# Fitting an antibody Fv to a helical surface of an anti-sigma factor antagonist

This site on the anti-sigma factor antagonist poses a mixed chemical problem. Leucines and valines on its helices offer a greasy surface, but among them sit lysines, aspartates and hydroxyl groups that need water or a polar partner. A binder has to cover the first kind without stranding the second.

Target sequence: MALTIASREVDGVTVLDLNGRITLGEGSVQLREAVRDLISKGSKNILLNMGDVNYIDSSGLGELVSAFTTAKNQGASVKLLGLTKKVKDVLQLTKLYTVFDIYDDEASAIASYK

Starting Fv: VH: EVQLVESGGGLVQPGGSLRLSCAASGFTFSVYNIHWVRQAPGKGLEWVGWILPFVGKTDYADSVKGRFTISADTSKNTAYLQMNSLRAEDTAVYYCARSLGYPDYWGQGTLVTVSS VL: DIQMTQSPSSLSASVGDRVTITCRASQDIDDILAWYQQKPGKAPKLLIYSADNLQSGVPSRFSGSGSGTDFTLTISSLQPEDFATYYCQQNYGDSLTFGQGTKVEIK

Modelled complex:
Amino acid sequence: MALTIASREVDGVTVLDLNGRITLGEGSVQLREAVRDLISKGSKNILLNMGDVNYIDSSGLGELVSAFTTAKNQGASVKLLGLTKKVKDVLQLTKLYTVFDIYDDEASAIASYK
Amino acid sequence: EVQLVESGGGLVQPGGSLRLSCAASGFTFSVYNIHWVRQAPGKGLEWVGWILPFVGKTDYADSVKGRFTISADTSKNTAYLQMNSLRAEDTAVYYCARSLGYPDYWGQGTLVTVSS
Amino acid sequence: DIQMTQSPSSLSASVGDRVTITCRASQDIDDILAWYQQKPGKAPKLLIYSADNLQSGVPSRFSGSGSGTDFTLTISSLQPEDFATYYCQQNYGDSLTFGQGTKVEIK
Repeated sequence: MALTIASREVDGVTVLDLNGRITLGEGSVQLREAVRDLISKGSKNILLNMGDVNYIDSSGLGELVSAFTTAKNQGASVKLLGLTKKVKDVLQLTKLYTVFDIYDDEASAIASYK
Repeated sequence: EVQLVESGGGLVQPGGSLRLSCAASGFTFSVYNIHWVRQAPGKGLEWVGWILPFVGKTDYADSVKGRFTISADTSKNTAYLQMNSLRAEDTAVYYCARSLGYPDYWGQGTLVTVSS
Repeated sequence: DIQMTQSPSSLSASVGDRVTITCRASQDIDDILAWYQQKPGKAPKLLIYSADNLQSGVPSRFSGSGSGTDFTLTISSLQPEDFATYYCQQNYGDSLTFGQGTKVEIK
């Protein structure tokens, strides 16, 4: 099952709408390339909408960590929106839940970059 | 192949210091918690602390808080346990283990003996 | 901290026996519990995670059950290689705690 990624701009924030699975292979590669491209083009405020992400494995977690780290090193911010139950549980068990800035509501997430 | 190898154990006097290393390979080091767990001779397992290497976030058991510090070098895939103000009750085999929720792969341990 | 209490602390059994070990948490930990096997001189080995999920490579004679505060590890037909010490472990909070261990010995 593949990951699909759609990009949109909202008040200076680049929102990536993720749908599907962030797993070893295609899903993890797509996420990495999308975030790397945005940062290389100077995007500073990146929001990952994960409301339709139903599964993530260790490779996908590695890409989230890499996205967060790369953004921070470039003066950008990566935040998460709308975790599904399965993904939230994985982030809690791995102690990553408290590391990311996570929002339940898009308007609140967008406002946080101000 | 997932591997974790502890090193740096030895004999130290009470009040002394020792630094243990946990060299990891075969997995994405930065995304896994690295736990330190110890086992006194003839006793059960005791969690010491964990680190999340990519940001350096840590937590510790109350028994070691303020005396022990966990760190990591992601460029070397290595976690460290700095032990200060050592006491006789810190005598144990020290294991490191990776965790993506639960400690699933463990090293073989390194012995620390605190004795005057 | 969440305290984990195992019962019994030791037991004697024969090859082929059904063995049951219990673990009780001092508070509700949902299903966030693991079971480990440890043989003398060796590191612990993960058997069961999330209360009832068998770790890859672990024989199907091992099973786990429970949620909330009461958990059980079962070995349906004890084999010679199963004589070891078993530990439960919770990861519900930021800290981890282990039970005190259950030694399974040959009768």

All structures and binding changes here come from computation, and none has been measured. Numbering is sequential along each chain and follows no antibody scheme.

At the start, heavy-chain CDR-H1 and CDR-H3 cover the area around target Ser58 and Leu61, while CDR-H2 reaches target Leu96 and Val99. The light chain meets target Leu93 and Lys95.

## Trial 1: heavy-chain Trp50Asp/Leu100Asn

Predicted binding is weaker with this pair, so the starting Fv remains the working design. Trp50 in CDR-H2 originally lies against target Lys95, and Leu100 in CDR-H3 against target Ser58, Leu61 and Thr94. The mutant cannot be placed reliably. Losing nonpolar surface is a plausible cost, but neither mutation can be blamed individually.

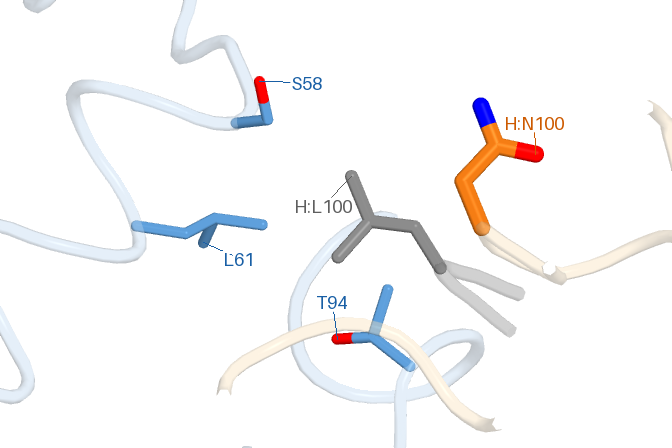
Heavy-chain Leu100Asn is shown near target Ser58, Leu61 and Thr94, with the old side chain gray, the new one orange and target residues blue. In every panel, a dashed line is a polar contact in that particular model; some don't hold up in repeat predictions, and the text doesn't count them.

## Trial 2: heavy-chain Asn33Leu

Computed binding goes up, and Leu33 joins the working design. In CDR-H1, Asn33 hydrogen-bonds to the backbone of target Thr94 and touches target Lys95. Leucine gives up the bond and keeps the lysine contact. It may suit the hydrocarbon stem of that lysine better, and it is cheaper to bury than an amide.

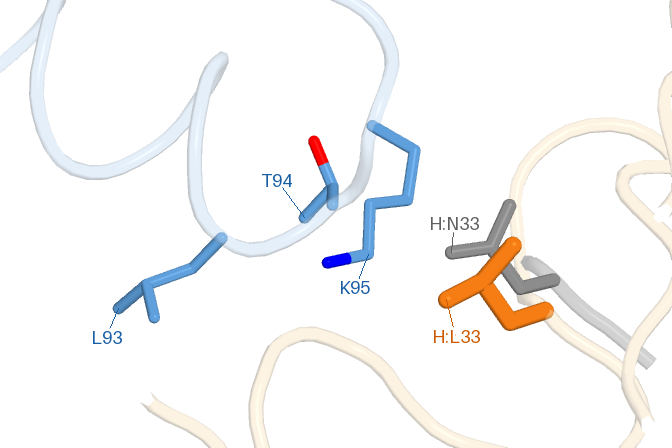
Heavy-chain Asn33Leu is shown beside target Leu93, Thr94 and Lys95.

## Trial 3: heavy-chain Leu33Phe/Leu52Ile

The calculation strongly disfavors this combination, and it is dropped. Leu33 contacts target Lys95, and Leu52 in CDR-H2 contacts target Leu96. Both replacements stay hydrophobic but change shape, one adding a ring and the other branching nearer the backbone. With no trustworthy model of the complex, their contacts are unknown.

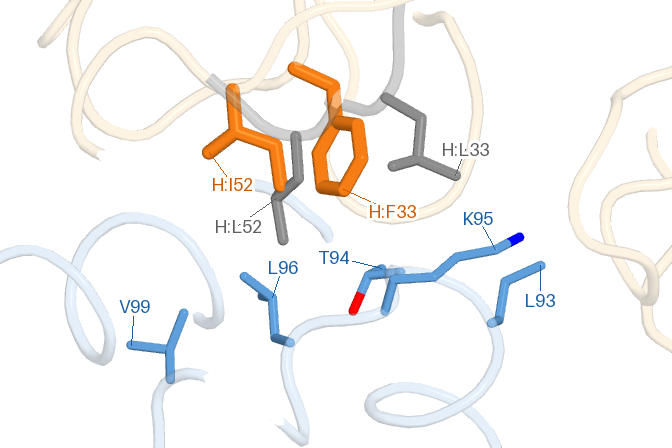
Heavy-chain Leu33Phe/Leu52Ile appears with target Leu93 through Leu96 and Val99.

## Trial 4: heavy-chain Leu33Phe

On its own, Leu33Phe also makes predicted binding much weaker, so leucine stays against target Lys95. Again there is no dependable pose, though a rigid ring may simply be too bulky for a space that accepts asparagine and leucine. This mutation could account for the previous result, leaving the effect of heavy-chain Leu52Ile unresolved.

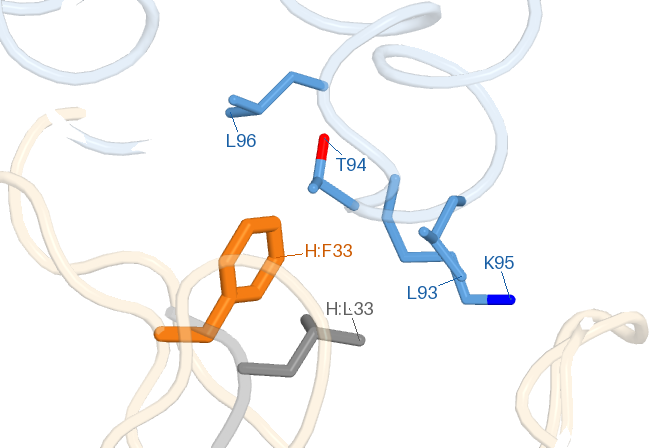
Heavy-chain Leu33Phe is drawn with target Leu93, Thr94, Lys95 and Leu96.

## Trial 5: heavy-chain Leu52Phe/Lys57Tyr

Computed binding goes down with these two CDR-H2 aromatics, and neither is kept. They replace a leucine touching target Leu96 and a lysine hydrogen-bonded to target Thr98. Crowding or loss of that bond might contribute, but the mutant's placement is too uncertain to tell.

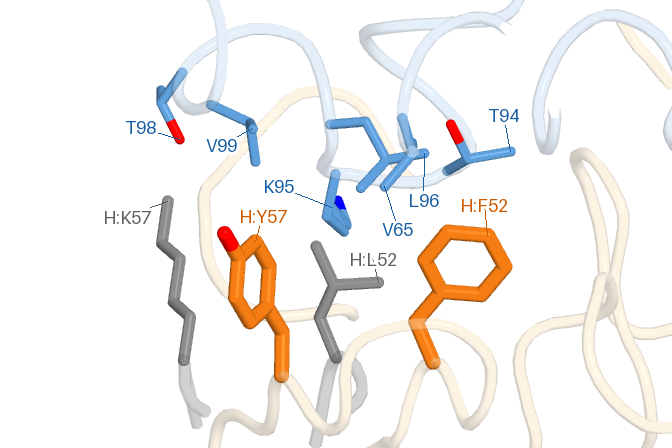
Heavy-chain Leu52Phe/Lys57Tyr is shown among target residues including Lys95, Leu96, Thr98 and Val99.

## Trial 6: heavy-chain Val31Ile/Leu52Gln

Predicted binding is much stronger, and both mutations are carried forward. In CDR-H1, Val31 touches target Val65, whereas the larger isoleucine lies against target Ser58, Leu61 and Gly62. Gln52 preserves the contact with target Leu96, adds Lys95 and hydrogen-bonds to the Thr94 backbone, the partner that heavy-chain position 33 gave up earlier.

Elsewhere, light-chain Asp30 and Asp31 gain salt bridges to target Lys85, and heavy-chain Phe54 reaches target Thr69, while heavy-chain Val55 leaves target Val99. Fuller helix coverage and a satisfied backbone group probably both help, but the credit belongs to the pair.

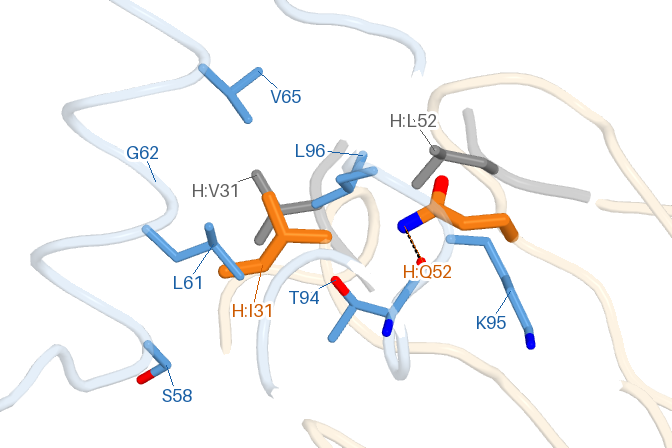
Heavy-chain Val31Ile/Leu52Gln appears with target Ser58, Leu61, Gly62, Val65 and Thr94 through Leu96.

## Trial 7: light-chain Asp94Leu

This CDR-L3 mutation is disfavored by the calculation and is set aside. Asp94 forms a salt bridge with target Lys95, which leucine only grazes. Since the heavy chain already supplies nonpolar contacts to that lysine, a partner for its charged tip seems more useful here.

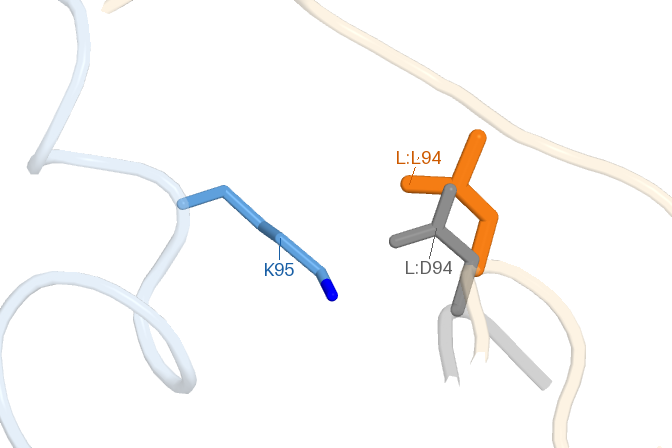
Light-chain Asp94Leu is shown next to target Lys95.

## Trial 8: heavy-chain Ser99Leu

Computed binding drops sharply, so Ser99 stays in CDR-H3. The serine makes only marginal contact with target Thr94, and leucine does no more with target Leu93. Meanwhile, heavy-chain Gln52 loses its bond to the target Thr94 backbone, and heavy-chain Phe54 loses target Thr69. The extra bulk apparently disturbs other contacts without contributing much itself.

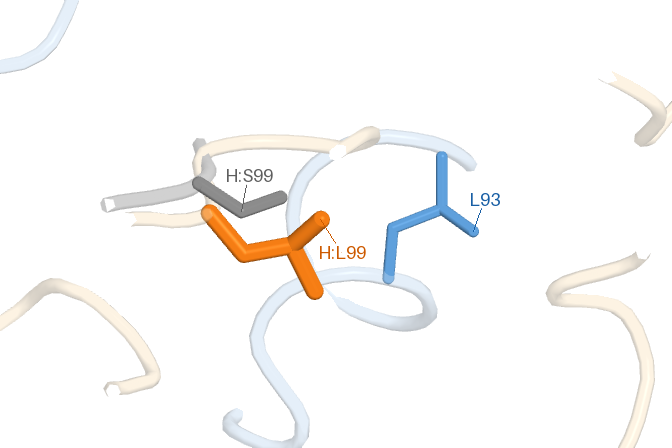
Heavy-chain Ser99Leu is drawn near target Leu93.

## Trial 9: light-chain Ile32Met

Methionine here gives much weaker predicted binding and is not kept. Ile32 in CDR-L1 rests against target Leu93, which methionine scarcely reaches. Light-chain Asp30 and Asp31 also lose their bridges to target Lys85, suggesting that the branched isoleucine helps seat the loop. Light-chain Asp31 escapes the like charge of target Asp89, and heavy-chain Ile31 gains target Leu96, but these evidently do not compensate.

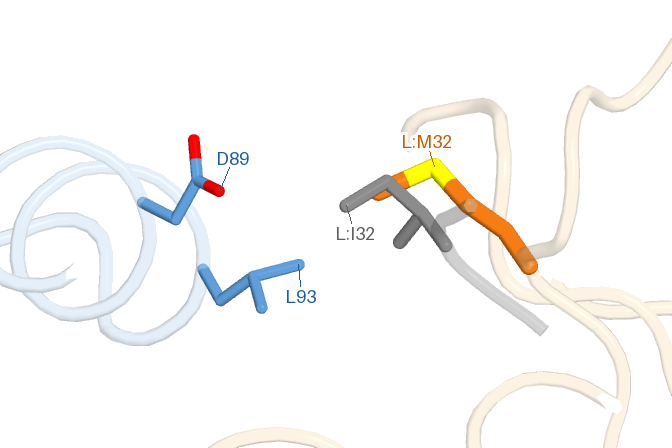
Light-chain Ile32Met is shown with target Asp89 and Leu93.

## Trial 10: heavy-chain Tyr102Asp

The calculation heavily disfavors this swap, leaving Tyr102 in CDR-H3. Its ring covers target Leu93, while aspartate finds no lasting partner. Both light-chain bridges to target Lys85 disappear, as does the contact of heavy-chain Phe54 with target Thr69, although heavy-chain Ile31 picks up target Leu96. A short, charged side chain is probably a poor cover for an exposed leucine.

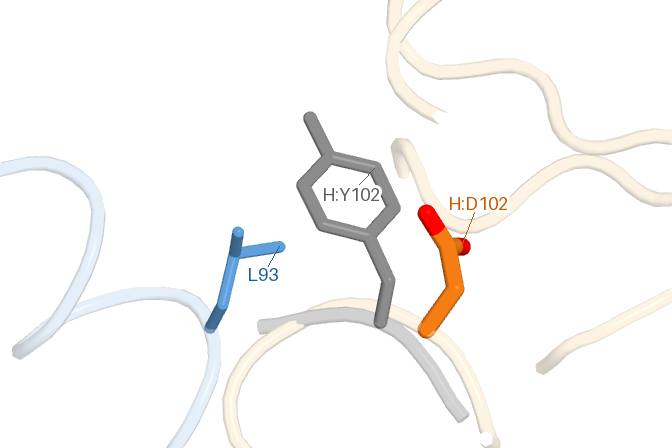
Heavy-chain Tyr102Asp appears beside target Leu93.

## Trial 11: heavy-chain Lys57Leu/light-chain Ile32Met

Predicted binding is weaker, and the working design is unchanged. Heavy-chain Lys57 has no persistent target contact at this stage, and leucine merely brushes target Lys95. Light-chain Met32 loses target Leu93, and heavy-chain Phe54 loses target Thr69. The penalty is smaller than for Ile32Met alone, perhaps because the bridges to target Lys85 survive.

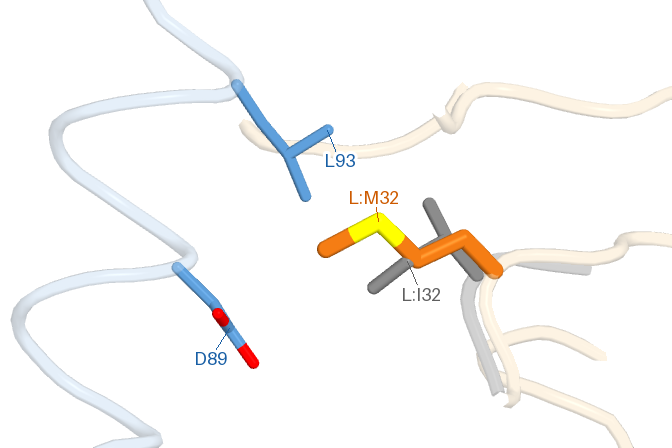
The light-chain Ile32Met mutation is drawn near target Asp89 and Leu93.

## Trial 12: heavy-chain Gly101Asp

Computed binding falls, so CDR-H3 retains its glycine. Gly101 skims target Leu93 and Thr94, and aspartate skims only Leu93. The clearer losses are on the light chain, where Ile32 leaves target Leu93 and Asp31 no longer pairs with target Lys85. Added size or charge may nudge CDR-L1 out of position.

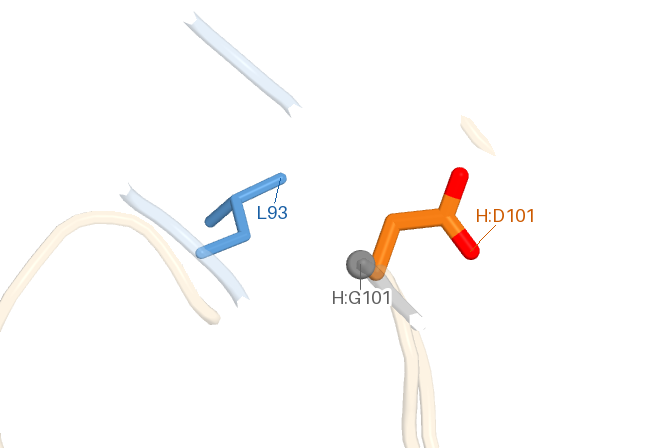
Heavy-chain Gly101Asp is shown alongside target Leu93.

## Trial 13: heavy-chain Leu100Phe

Phenylalanine is favored by the calculation and enters the working design. It keeps the leucine's contacts with target Ser58, Leu61 and Thr94 and extends to Asp57 and Val90. The broad ring appears to have room to span the two helical segments. Heavy-chain Ile31 also gains target Leu96, but that contact arises in disfavored variants too, so it is a less convincing explanation.

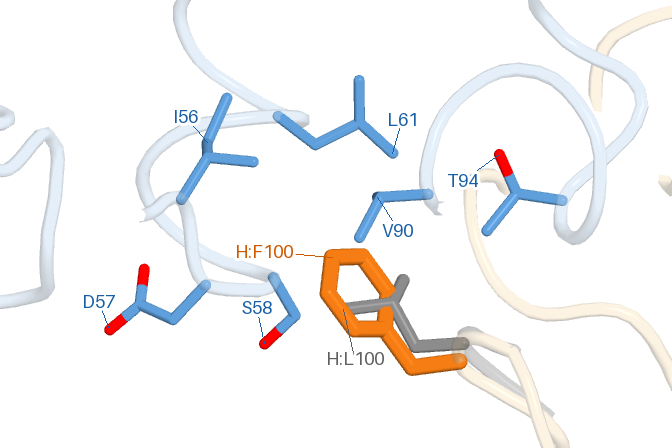
Heavy-chain Leu100Phe appears among target Ile56, Asp57, Ser58, Leu61, Val90 and Thr94.

## Trial 14: heavy-chain Tyr32Ser

Predicted binding is about the same, so Tyr32 stays in CDR-H1. Tyrosine both touches and hydrogen-bonds to target Ser58, while serine makes no stable contact. Heavy-chain Ile31 trades target Ser58, Gly62 and Leu96 for Val65, and heavy-chain Phe100 adds target Ile56. Either this rearrangement compensates, or the hydrogen bond offers little over one to water.

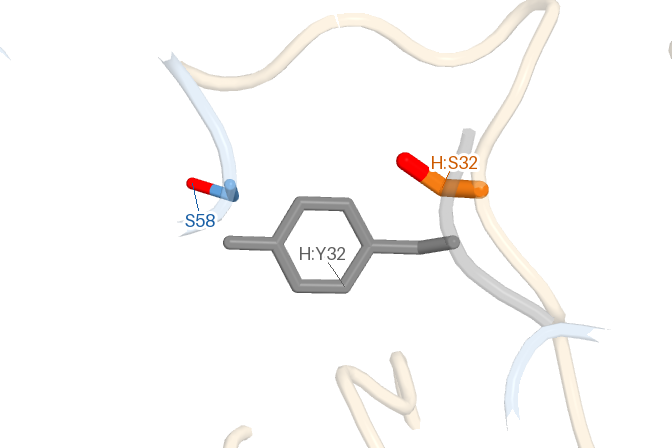
Heavy-chain Tyr32Ser is drawn next to target Ser58.

## Trial 15: light-chain Ile32Met/Asp94Leu

Together these lower computed binding, and both are discarded. Met32 does not maintain the isoleucine's contact with target Leu93, and Leu94 replaces the salt bridge to target Lys95 with a glancing touch. Heavy-chain Tyr102 also loses target Leu93, and light-chain Asp31 its bridge to target Lys85. The direction agrees with each single mutation on the earlier working design.

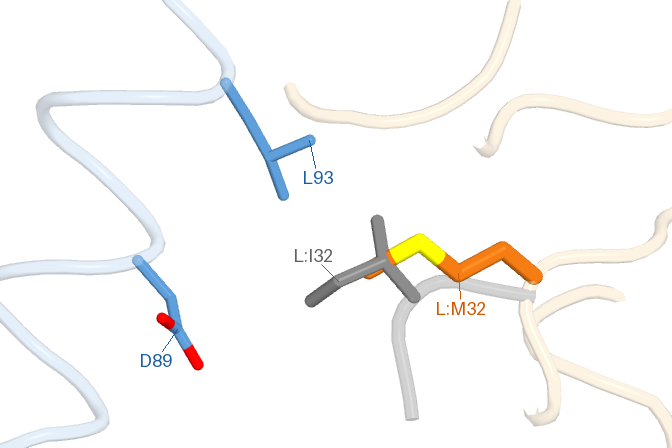
Light-chain Ile32Met appears alongside target Asp89 and Leu93.

## Trial 16: heavy-chain Phe54Tyr

Computed binding hardly moves, and Phe54 is retained. Either ring at this CDR-H2 position contacts target Val65, Leu96 and Val99, though tyrosine loses Thr69. Covering the hydrophobic patch seems to be what matters, with no evident benefit from the hydroxyl.

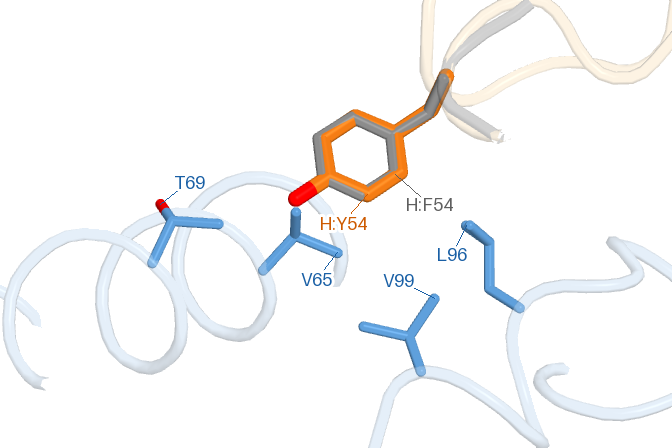
Heavy-chain Phe54Tyr is shown with target Val65, Thr69, Leu96 and Val99.

## Trial 17: heavy-chain Tyr32Ala

The calculation is essentially indifferent to alanine, so the working design stands. The tyrosine's interactions with target Ser58 vanish, and heavy-chain Ile31 again shifts from target Ser58, Gly62 and Leu96 to Val65. With both serine and alanine tolerated, this ring looks dispensable.

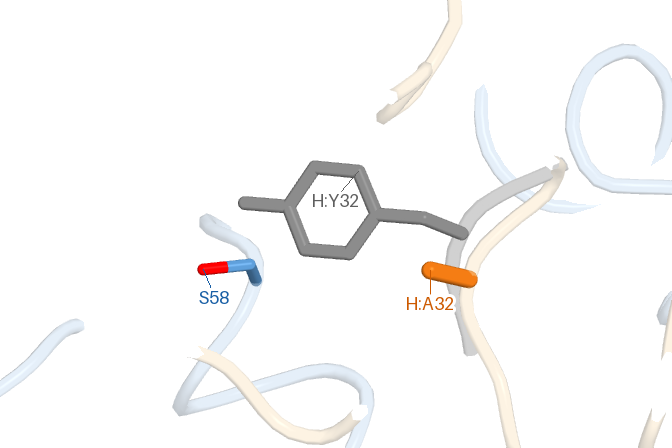
Heavy-chain Tyr32Ala is drawn beside target Ser58.

## The final design: heavy-chain Val31Ile/Asn33Leu/Leu52Gln/Leu100Phe

The best design overall is the one from trial 13. Its predicted binding is much stronger than that of the starting Fv, and its interface is modelled with confidence.

Final Fv: VH: EVQLVESGGGLVQPGGSLRLSCAASGFTFSIYLIHWVRQAPGKGLEWVGWIQPFVGKTDYADSVKGRFTISADTSKNTAYLQMNSLRAEDTAVYYCARSFGYPDYWGQGTLVTVSS VL: DIQMTQSPSSLSASVGDRVTITCRASQDIDDILAWYQQKPGKAPKLLIYSADNLQSGVPSRFSGSGSGTDFTLTISSLQPEDFATYYCQQNYGDSLTFGQGTKVEIK

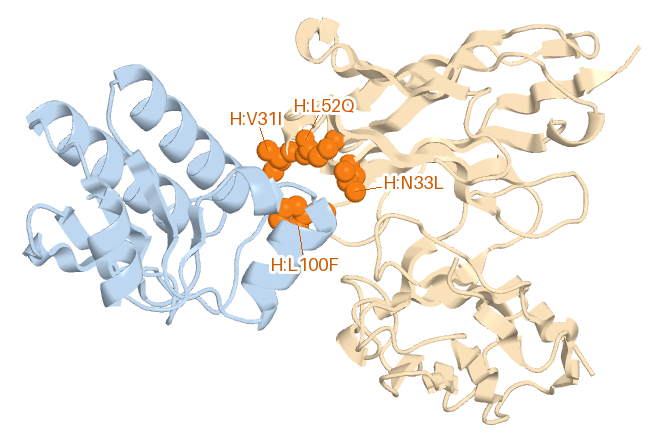
The whole final complex is shown with the target pale blue, the binder pale orange and side chains that differ from the start as orange spheres.

## What this target wants from a binder

The predictions favor nonpolar side chains matched to the available space. On the heavy chain, that means phenylalanine at 100 between target Leu61 and Val90, an aromatic at 54 over target Val65, Leu96 and Val99, and leucine at 33 joining Trp50 against target Lys95. Heavy-chain Ile31 and Gln52 are favored as a pair, supplying helix contact and a hydrogen bond to the target Thr94 backbone. Target Leu93 is best covered by heavy-chain Tyr102 and light-chain Ile32.

The favored models also give the target's lysines acidic partners: light-chain Asp94 for Lys95 and, on less direct evidence, light-chain Asp30 and Asp31 for Lys85.

Heavy-chain position 32 tolerates small residues, but the calculations argue against phenylalanine at heavy-chain 33, leucine at 99 and aspartate at 101 or 102, as well as methionine at light-chain 32 and leucine at light-chain 94. Heavy-chain Ser99 and Gly101 hardly contact the target, yet keeping them small appears to let the rest of the interface settle.